Side-chain changes in a minibinder for a Dictyobacter 5'-3' exonuclease

The starting design was a 92-residue minibinder that lay against a Dictyobacter 5'-3' exonuclease through two helices, several strands and their loops.

Target sequence: MPPLVIVDGHNLLFRAAFGFPTPIKSRSGQDRTATFGFFAIARKAAMGIGEAEWVVFFDGAQGTATRLAEDATYKAQRVLKDPTIFDAMPDIKAGLDLLQIRWLELPTTEADDLISTLVGVEAEQGRQIYIMSMDKDFYQLVNPTTVILNTARKREQWIISHEDILAQYGVLPAQWCDFRALTGDPSDNIQGITGIGPRTAARLLADGMMLEELVDSGRLSGTIEKKVIAGWEKVLQNRHLLRMRLITDAQLANLTTGKITNWLPAQTILSQLNLWE

Starting binder sequence: MFEDLKEIFSNPKASKIVIKLIAKLAPQGLLGDFKLVKQEVEDDDEDPTLSDYTYTYENGNEKIVFKKKDTKITLTAYEDGKEVAKKEVYLD

A model of the two together, with the target as the first chain:
Amino acid sequence: MPPLVIVDGHNLLFRAAFGFPTPIKSRSGQDRTATFGFFAIARKAAMGIGEAEWVVFFDGAQGTATRLAEDATYKAQRVLKDPTIFDAMPDIKAGLDLLQIRWLELPTTEADDLISTLVGVEAEQGRQIYIMSMDKDFYQLVNPTTVILNTARKREQWIISHEDILAQYGVLPAQWCDFRALTGDPSDNIQGITGIGPRTAARLLADGMMLEELVDSGRLSGTIEKKVIAGWEKVLQNRHLLRMRLITDAQLANLTTGKITNWLPAQTILSQLNLWE
Amino acid sequence: MFEDLKEIFSNPKASKIVIKLIAKLAPQGLLGDFKLVKQEVEDDDEDPTLSDYTYTYENGNEKIVFKKKDTKITLTAYEDGKEVAKKEVYLD
Repeated sequence: MPPLVIVDGHNLLFRAAFGFPTPIKSRSGQDRTATFGFFAIARKAAMGIGEAEWVVFFDGAQGTATRLAEDATYKAQRVLKDPTIFDAMPDIKAGLDLLQIRWLELPTTEADDLISTLVGVEAEQGRQIYIMSMDKDFYQLVNPTTVILNTARKREQWIISHEDILAQYGVLPAQWCDFRALTGDPSDNIQGITGIGPRTAARLLADGMMLEELVDSGRLSGTIEKKVIAGWEKVLQNRHLLRMRLITDAQLANLTTGKITNWLPAQTILSQLNLWE
Repeated sequence: MFEDLKEIFSNPKASKIVIKLIAKLAPQGLLGDFKLVKQEVEDDDEDPTLSDYTYTYENGNEKIVFKKKDTKITLTAYEDGKEVAKKEVYLD
């Protein structure tokens, strides 16, 4: 079985939309940055990692994450002329269909839960897996056969393995949600324990420690102990929000085909979709 | 429009996606009545999506500075030369 690349579709869309310093326009001057960028970034990644099967997951249109994004976008539309990023989604899906690249969007399910489920299924087969996303929340899914592919980094740093996570953060992938529950994530509006940053959290979680055992471990003392105990319910709530779920759905069971994916040049795809003129 | 942007920049609950959308539209010159007055691009030799850039928009006494460096996007609003709002968003 070839390696499998699992794409966080909305994350790639946003990278395409924000990555190019100058708009990419069709021959008639229409903005195609998001659509073109999606395919161009995927193709560059494919050329860098070699032959693989590719699948793409999108957040469900009626899921909580999508509703929050649409509500925020609606409010922002009043100050912006043309928020085209979500208008690109039908074009991107049409391009994936043109290339016969499998993708899935379930109405009430977030892509991260679909990704988590497929990783679990394919990893049991011993398959090499790349999770393509910039989102560090996927570090929780890294294992000996599963790595992160983040091409928003320099080429030599695209791959993030369990060894890389341990070296950088001092925790294992299995501890990632526990780690982030303690430190919080201001960019995702998750507040951790005041005074517990990455170094303190890594020390508390050293040697594979998990939140279930931390309070009675003897590792907590003084002010830190008081803060952890006072915020314990919130920490567990944060971890619950961060943990990705396993979904039982028949559409996942036969999603992968074992066929090598061929990404055509982005201009070729847009031309065949009548988007380049 | 400037007041709406300042409210969005200052809101601690503003969605990461909304900030990303604003940052996308600003470099393309689609920022209402604001005019793009300065573009600074530091190209990456290997990948244009790794380029850093700063775009400055003005409308009278109002100024918006959009900056992307690595995976960090910073939006800063000025009124009469004074910073009145700022938001940072991480793409990772």

The binder's first helix touched target Val79, and its second covered a hydrophobic surface including target Phe14, Phe18, Leu80 and Ile85. An acidic binder loop paired with target Arg15, Lys44 and Lys154. All structures and effects came from computation, not experiment. Each candidate was made from the best design so far, called the parent sequence, and compared with it. Mutations always refer to the binder.

Changing Tyr90 to Ser in the fifth strand was computed to be unfavorable. The tyrosine had no consistent target partner, and the candidate could not be placed reliably, so the contacts did not explain the loss.

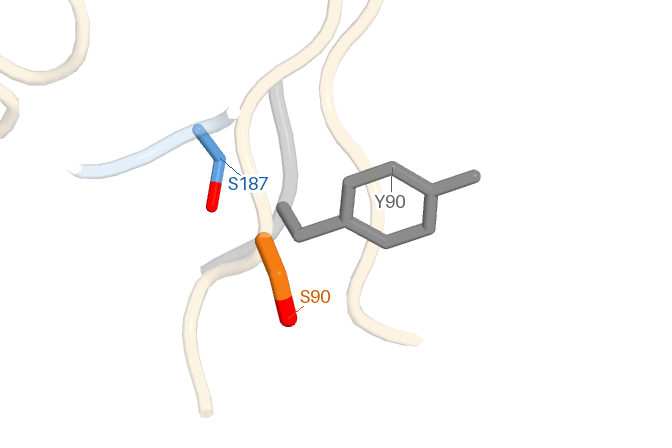
Tyr90 to Ser near target Ser187, with the old side chain gray, the new one orange and the target blue. These views use one predicted model apiece and draw its polar contacts as dashes; only those that persist from model to model count as bonds in the text.

Ser15 to Tyr, in the loop before the second helix, gave a large predicted loss. The serine had made no steady contact, and the candidate's position was uncertain. A bulky ring may have been hard to accommodate there.

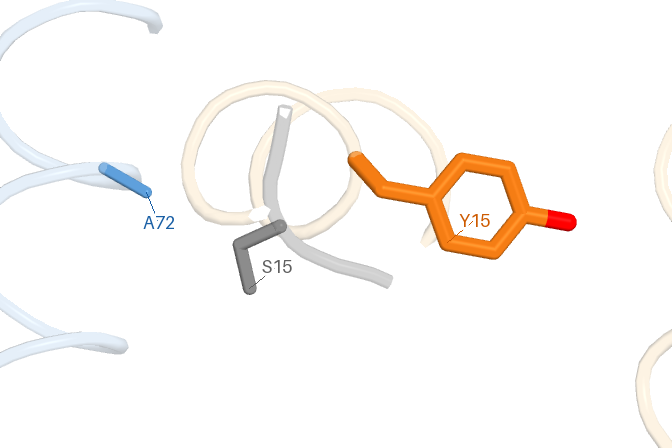
Ser15 to Tyr, overlaid on the parent's pose, with target Ala72.

Mutating Asp47 to Phe in the acidic loop was expected to hurt badly. The aspartate had formed salt bridges with target Arg15 and Lys44, which an uncharged ring cannot replace. That probably mattered, although no dependable model of the new complex emerged.

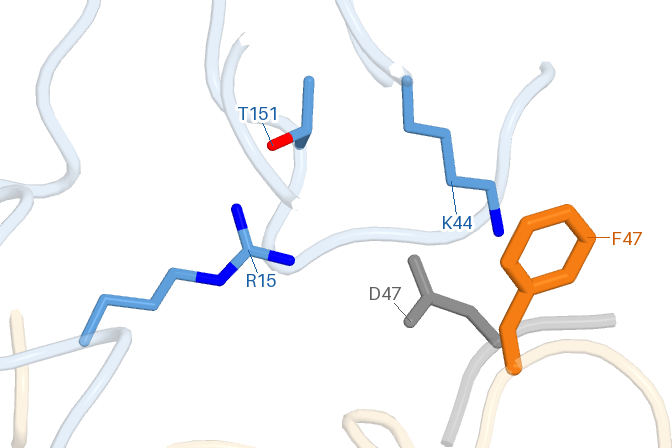
Asp47 to Phe, overlaid on the parent's pose, with target Arg15, Lys44 and Thr151.

A candidate combining Lys20 to Asp in the second helix with Tyr55 to Gln in the second strand was inferior by the score. Lys20 had rested against target Phe14 and Phe18, while Tyr55 had hydrogen-bonded to the backbone of target Pro21. A short carboxylate suits aromatic surfaces poorly, and glutamine has less reach than tyrosine. The new arrangement was uncertain, and either mutation could have been responsible.

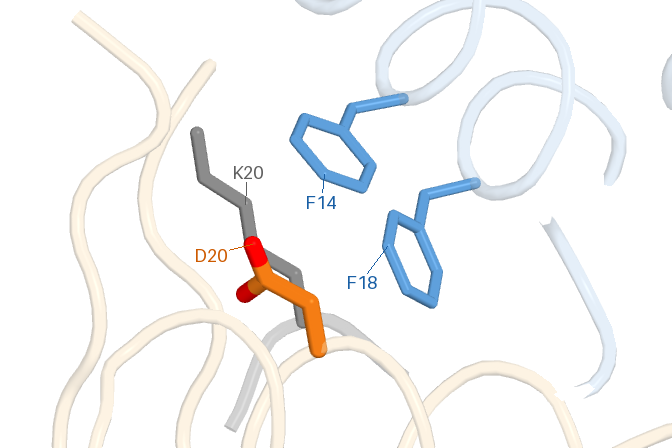
Lys20 to Asp beside target Phe14 and Phe18.

Pairing Lys20 to Leu with Asp92 to Gly, at the binder's C terminus, produced a large predicted gain. Leucine kept the contacts with target Phe14 and Phe18, plausibly suiting those rings better because it carried no charge. Glycine gave up a salt bridge and backbone hydrogen bond with target Lys136 and only grazed that region. Elsewhere, binder Ser15 gained hydrogen bonds to target Asp71, while salt bridges to target Asp188 and Arg15 disappeared. Neither mutation could be credited alone, and both entered the parent sequence.

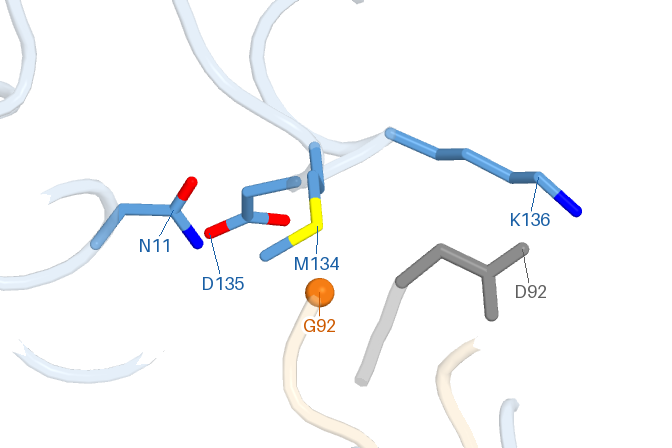
Asp92 to Gly with target Asn11, Met134, Asp135 and Lys136.

Asp47 to Met was computed to be strongly unfavorable. In this parent, the aspartate still formed a salt bridge with target Lys44. Flexible methionine, like phenylalanine, left the binder without a convincing placement, suggesting that the position needed its negative charge.

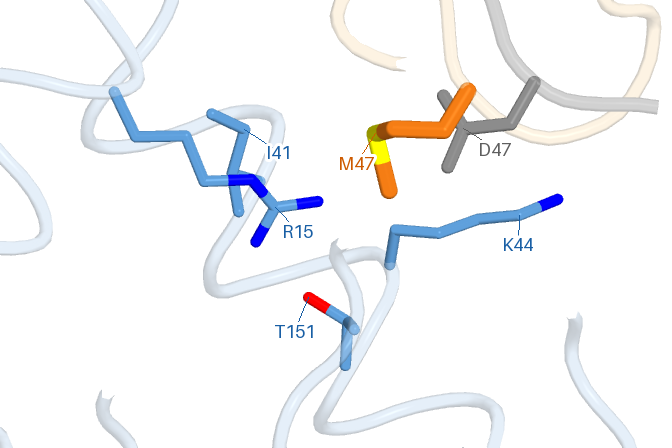
Asp47 to Met with target Arg15, Ile41, Lys44 and Thr151.

With Ile22 to Phe in the second helix, the candidate was expected to be a much weaker binder. Isoleucine had touched target Val79 and Leu80, whereas phenylalanine reached only Val79. Binder Leu5 also lost Val79, and binder Ser15 lost its hydrogen bonds to target Asp71. The larger ring may have displaced neighboring parts of the interface.

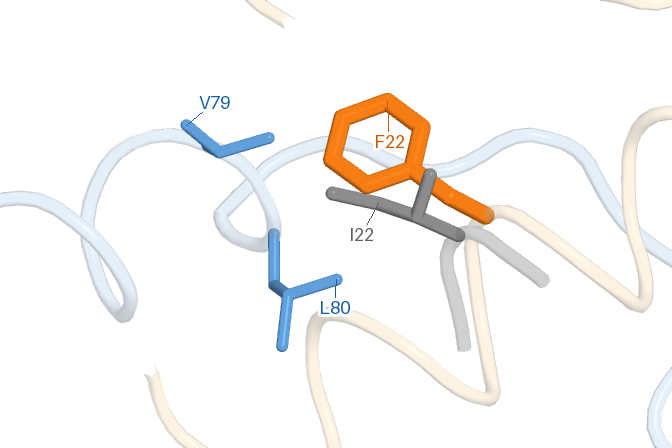
Ile22 to Phe beside target Val79 and Leu80.

Tyr90 to Pro was computed to be roughly neutral and was not retained. The tyrosine now touched target Ser187, and proline did likewise. The aromatic ring therefore seemed dispensable in this parent, despite the earlier result with serine.

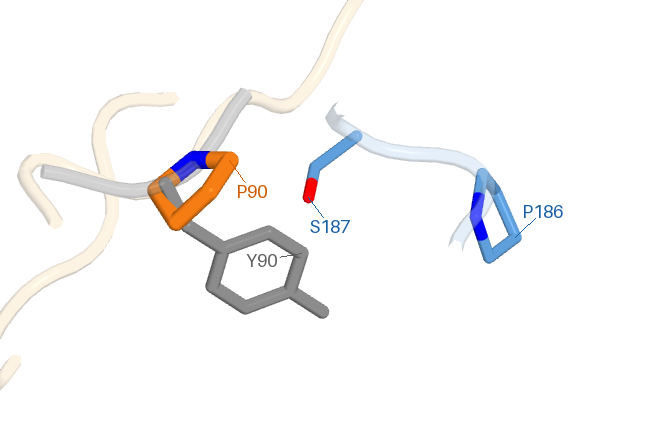
Tyr90 to Pro with target Pro186 and Ser187.

Changing Gly92 to Val brought a predicted loss. Valine settled against target Met134, which glycine had only brushed, but other binder residues lost contacts with target Phe14, Ala17 and Phe18. A branched, less flexible terminus may have bought local contact at their expense.

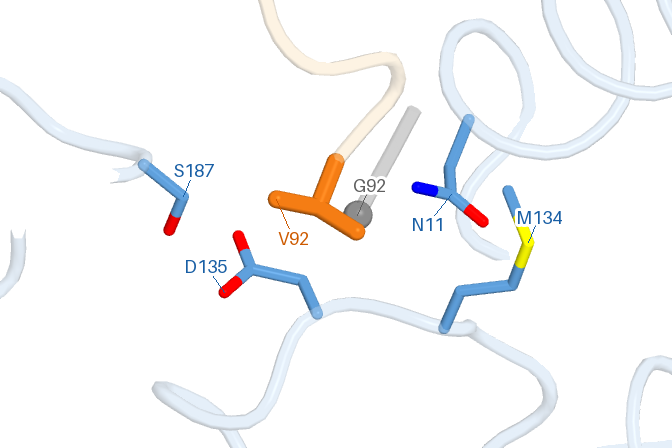
Gly92 to Val with target Asn11, Met134, Asp135 and Ser187.

Ala14 to Lys, in the loop before the second helix, was far inferior by the score. The alanine backbone had hydrogen-bonded to target Asp71. Lysine instead sat near target Lys75, and the bonds from binder Ser15 to Asp71 also vanished. Repulsion between the positive charges probably unsettled the loop.

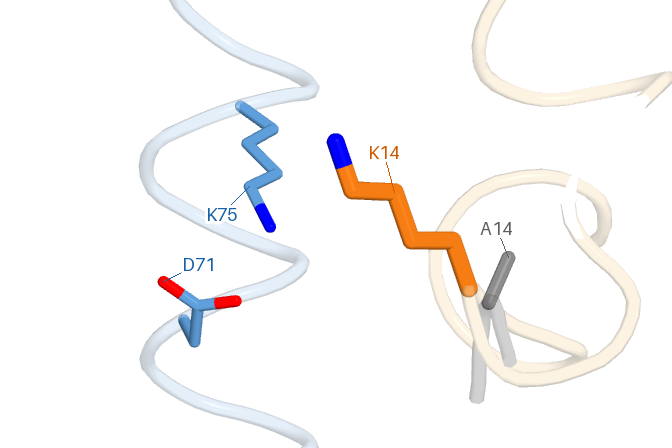
Ala14 to Lys beside target Asp71 and Lys75.

In the second helix, Lys24 to Tyr was expected to help. Tyrosine preserved contacts with target Ala17, Phe18 and Ile85, and exchanged a hydrogen bond to the Ala17 backbone for one to target Asp31. A ring with a polar tip plausibly suited this mostly hydrophobic patch. The mutation was carried forward.

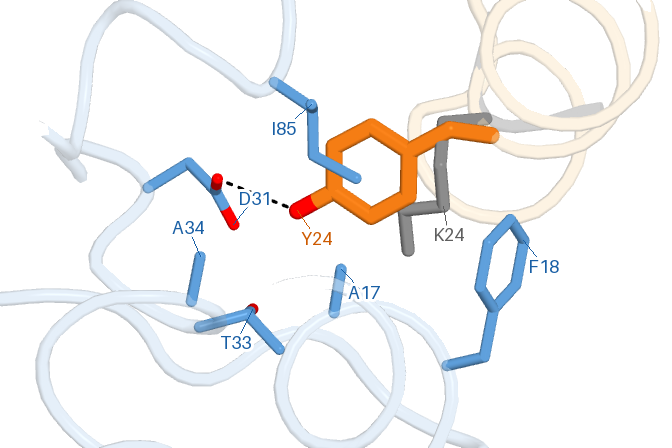
Lys24 to Tyr among target residues including Ala17, Phe18, Asp31 and Ile85.

Pro48 to Asp in the acidic loop was computed to be highly unfavorable. Proline had only skimmed target Gly19 and Pro21, and the candidate had no reliable placement. Contacts explained little, though proline's rigidity may have held its binder neighbors Asp47 and Thr49 in position.

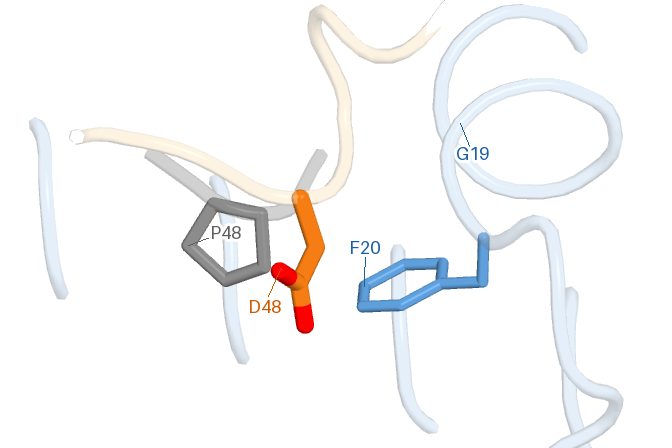
Pro48 to Asp with target Gly19 and Phe20.

Together, Leu20 to Met and the loop mutation Thr71 to Trp were expected to give a weaker binder. Methionine still met target Phe14 and Phe18. Where threonine had made only glancing contact, tryptophan lay against target Arg15, Gly19, Met134 and Ala152 and hydrogen-bonded to the Ala152 backbone. Binder Leu91, however, lost Met134. Added contact did not ensure improvement, and the effects of the two mutations could not be separated.

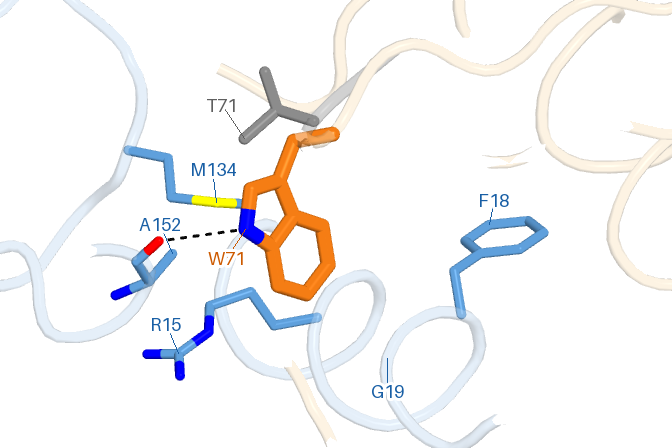
Thr71 to Trp with target Arg15, Phe18, Gly19, Met134 and Ala152.

Leu21 to Gln in the second helix was superior by the score. Leucine had nestled against target Leu80, Ile85 and Phe86. Glutamine kept Leu80, reached target Leu68 and Thr84, and hydrogen-bonded to the target backbone at Lys81, Pro83 and Ile85. Its amide apparently satisfied polar groups that leucine could not, and this candidate became the parent sequence.

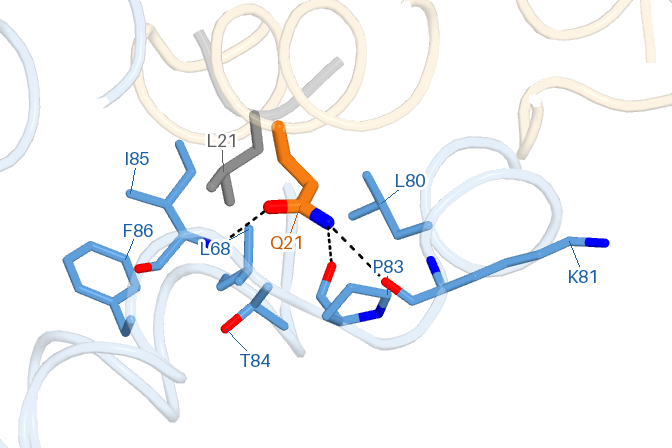
Leu21 to Gln with target Leu68, Leu80, Lys81 and Pro83 through Phe86.

Farther along that helix, Pro27 to Lys yielded a predicted gain. Proline had lacked a steady partner, whereas lysine lay against target Phe18 and hydrogen-bonded to the backbone of target Ala17 and Phe20. Its long reach probably helped, as may the removal of proline from a helix. The mutation was kept.

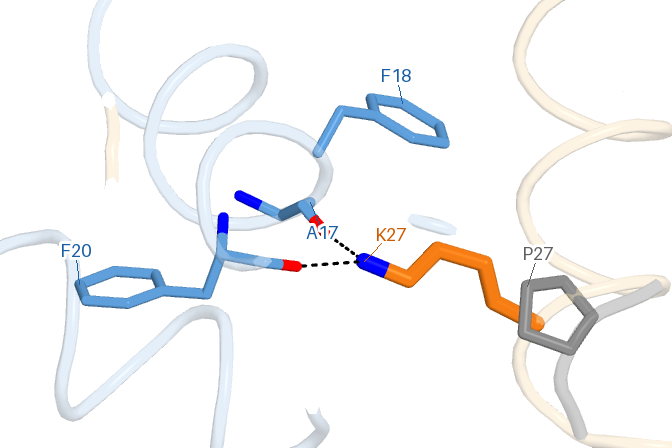
Pro27 to Lys with target Ala17, Phe18 and Phe20.

Leu5 to Tyr in the first helix left the prediction essentially unchanged. Both side chains leaned on target Val79, so the larger ring offered no evident advantage, and leucine stayed.

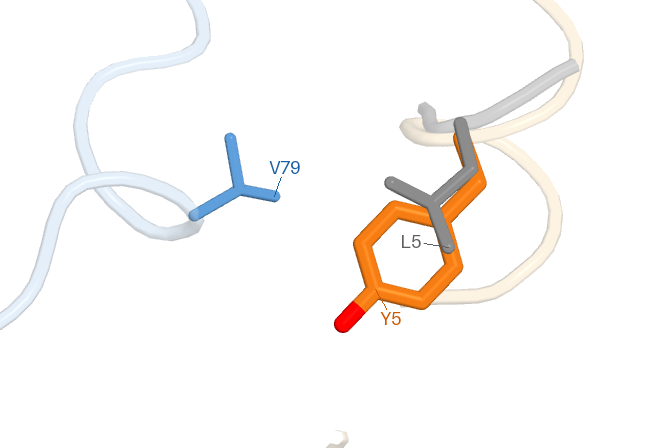
Leu5 to Tyr beside target Val79.

The best design overall combined Lys20 to Leu, Leu21 to Gln, Lys24 to Tyr, Pro27 to Lys and Asp92 to Gly. It was far superior to the start by the score, and its interface was modelled with confidence.

Final binder sequence: MFEDLKEIFSNPKASKIVILQIAYLAKQGLLGDFKLVKQEVEDDDEDPTLSDYTYTYENGNEKIVFKKKDTKITLTAYEDGKEVAKKEVYLG

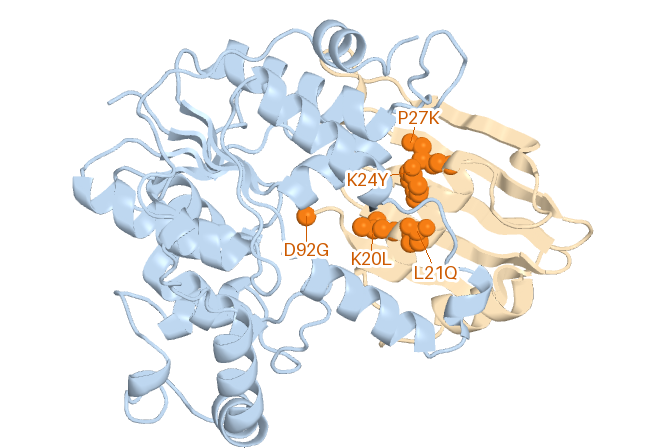
The final complex, with the target pale blue, the binder pale orange and side chains that differ from the start as orange spheres.

Against this target, the predictions favored a second helix that combined hydrophobic cover with hydrogen bonds to the target backbone. Binder Leu20 and Tyr24 supplied uncharged surfaces around target Phe18, Ile22 offered an aliphatic side chain to target Val79, and binder Gln21 and Lys27 extended polar tips to backbone groups. The predictions also favored a negative charge at binder position 47, facing target Arg15 and Lys44, with proline beside it, small residues at binder positions 14 and 15 near target Asp71, and glycine over valine at the C terminus. The changes to avoid on the binder were bulky rings at 15 or 22, a positive charge at 14, hydrophobic replacements at 47 and aspartate at 48.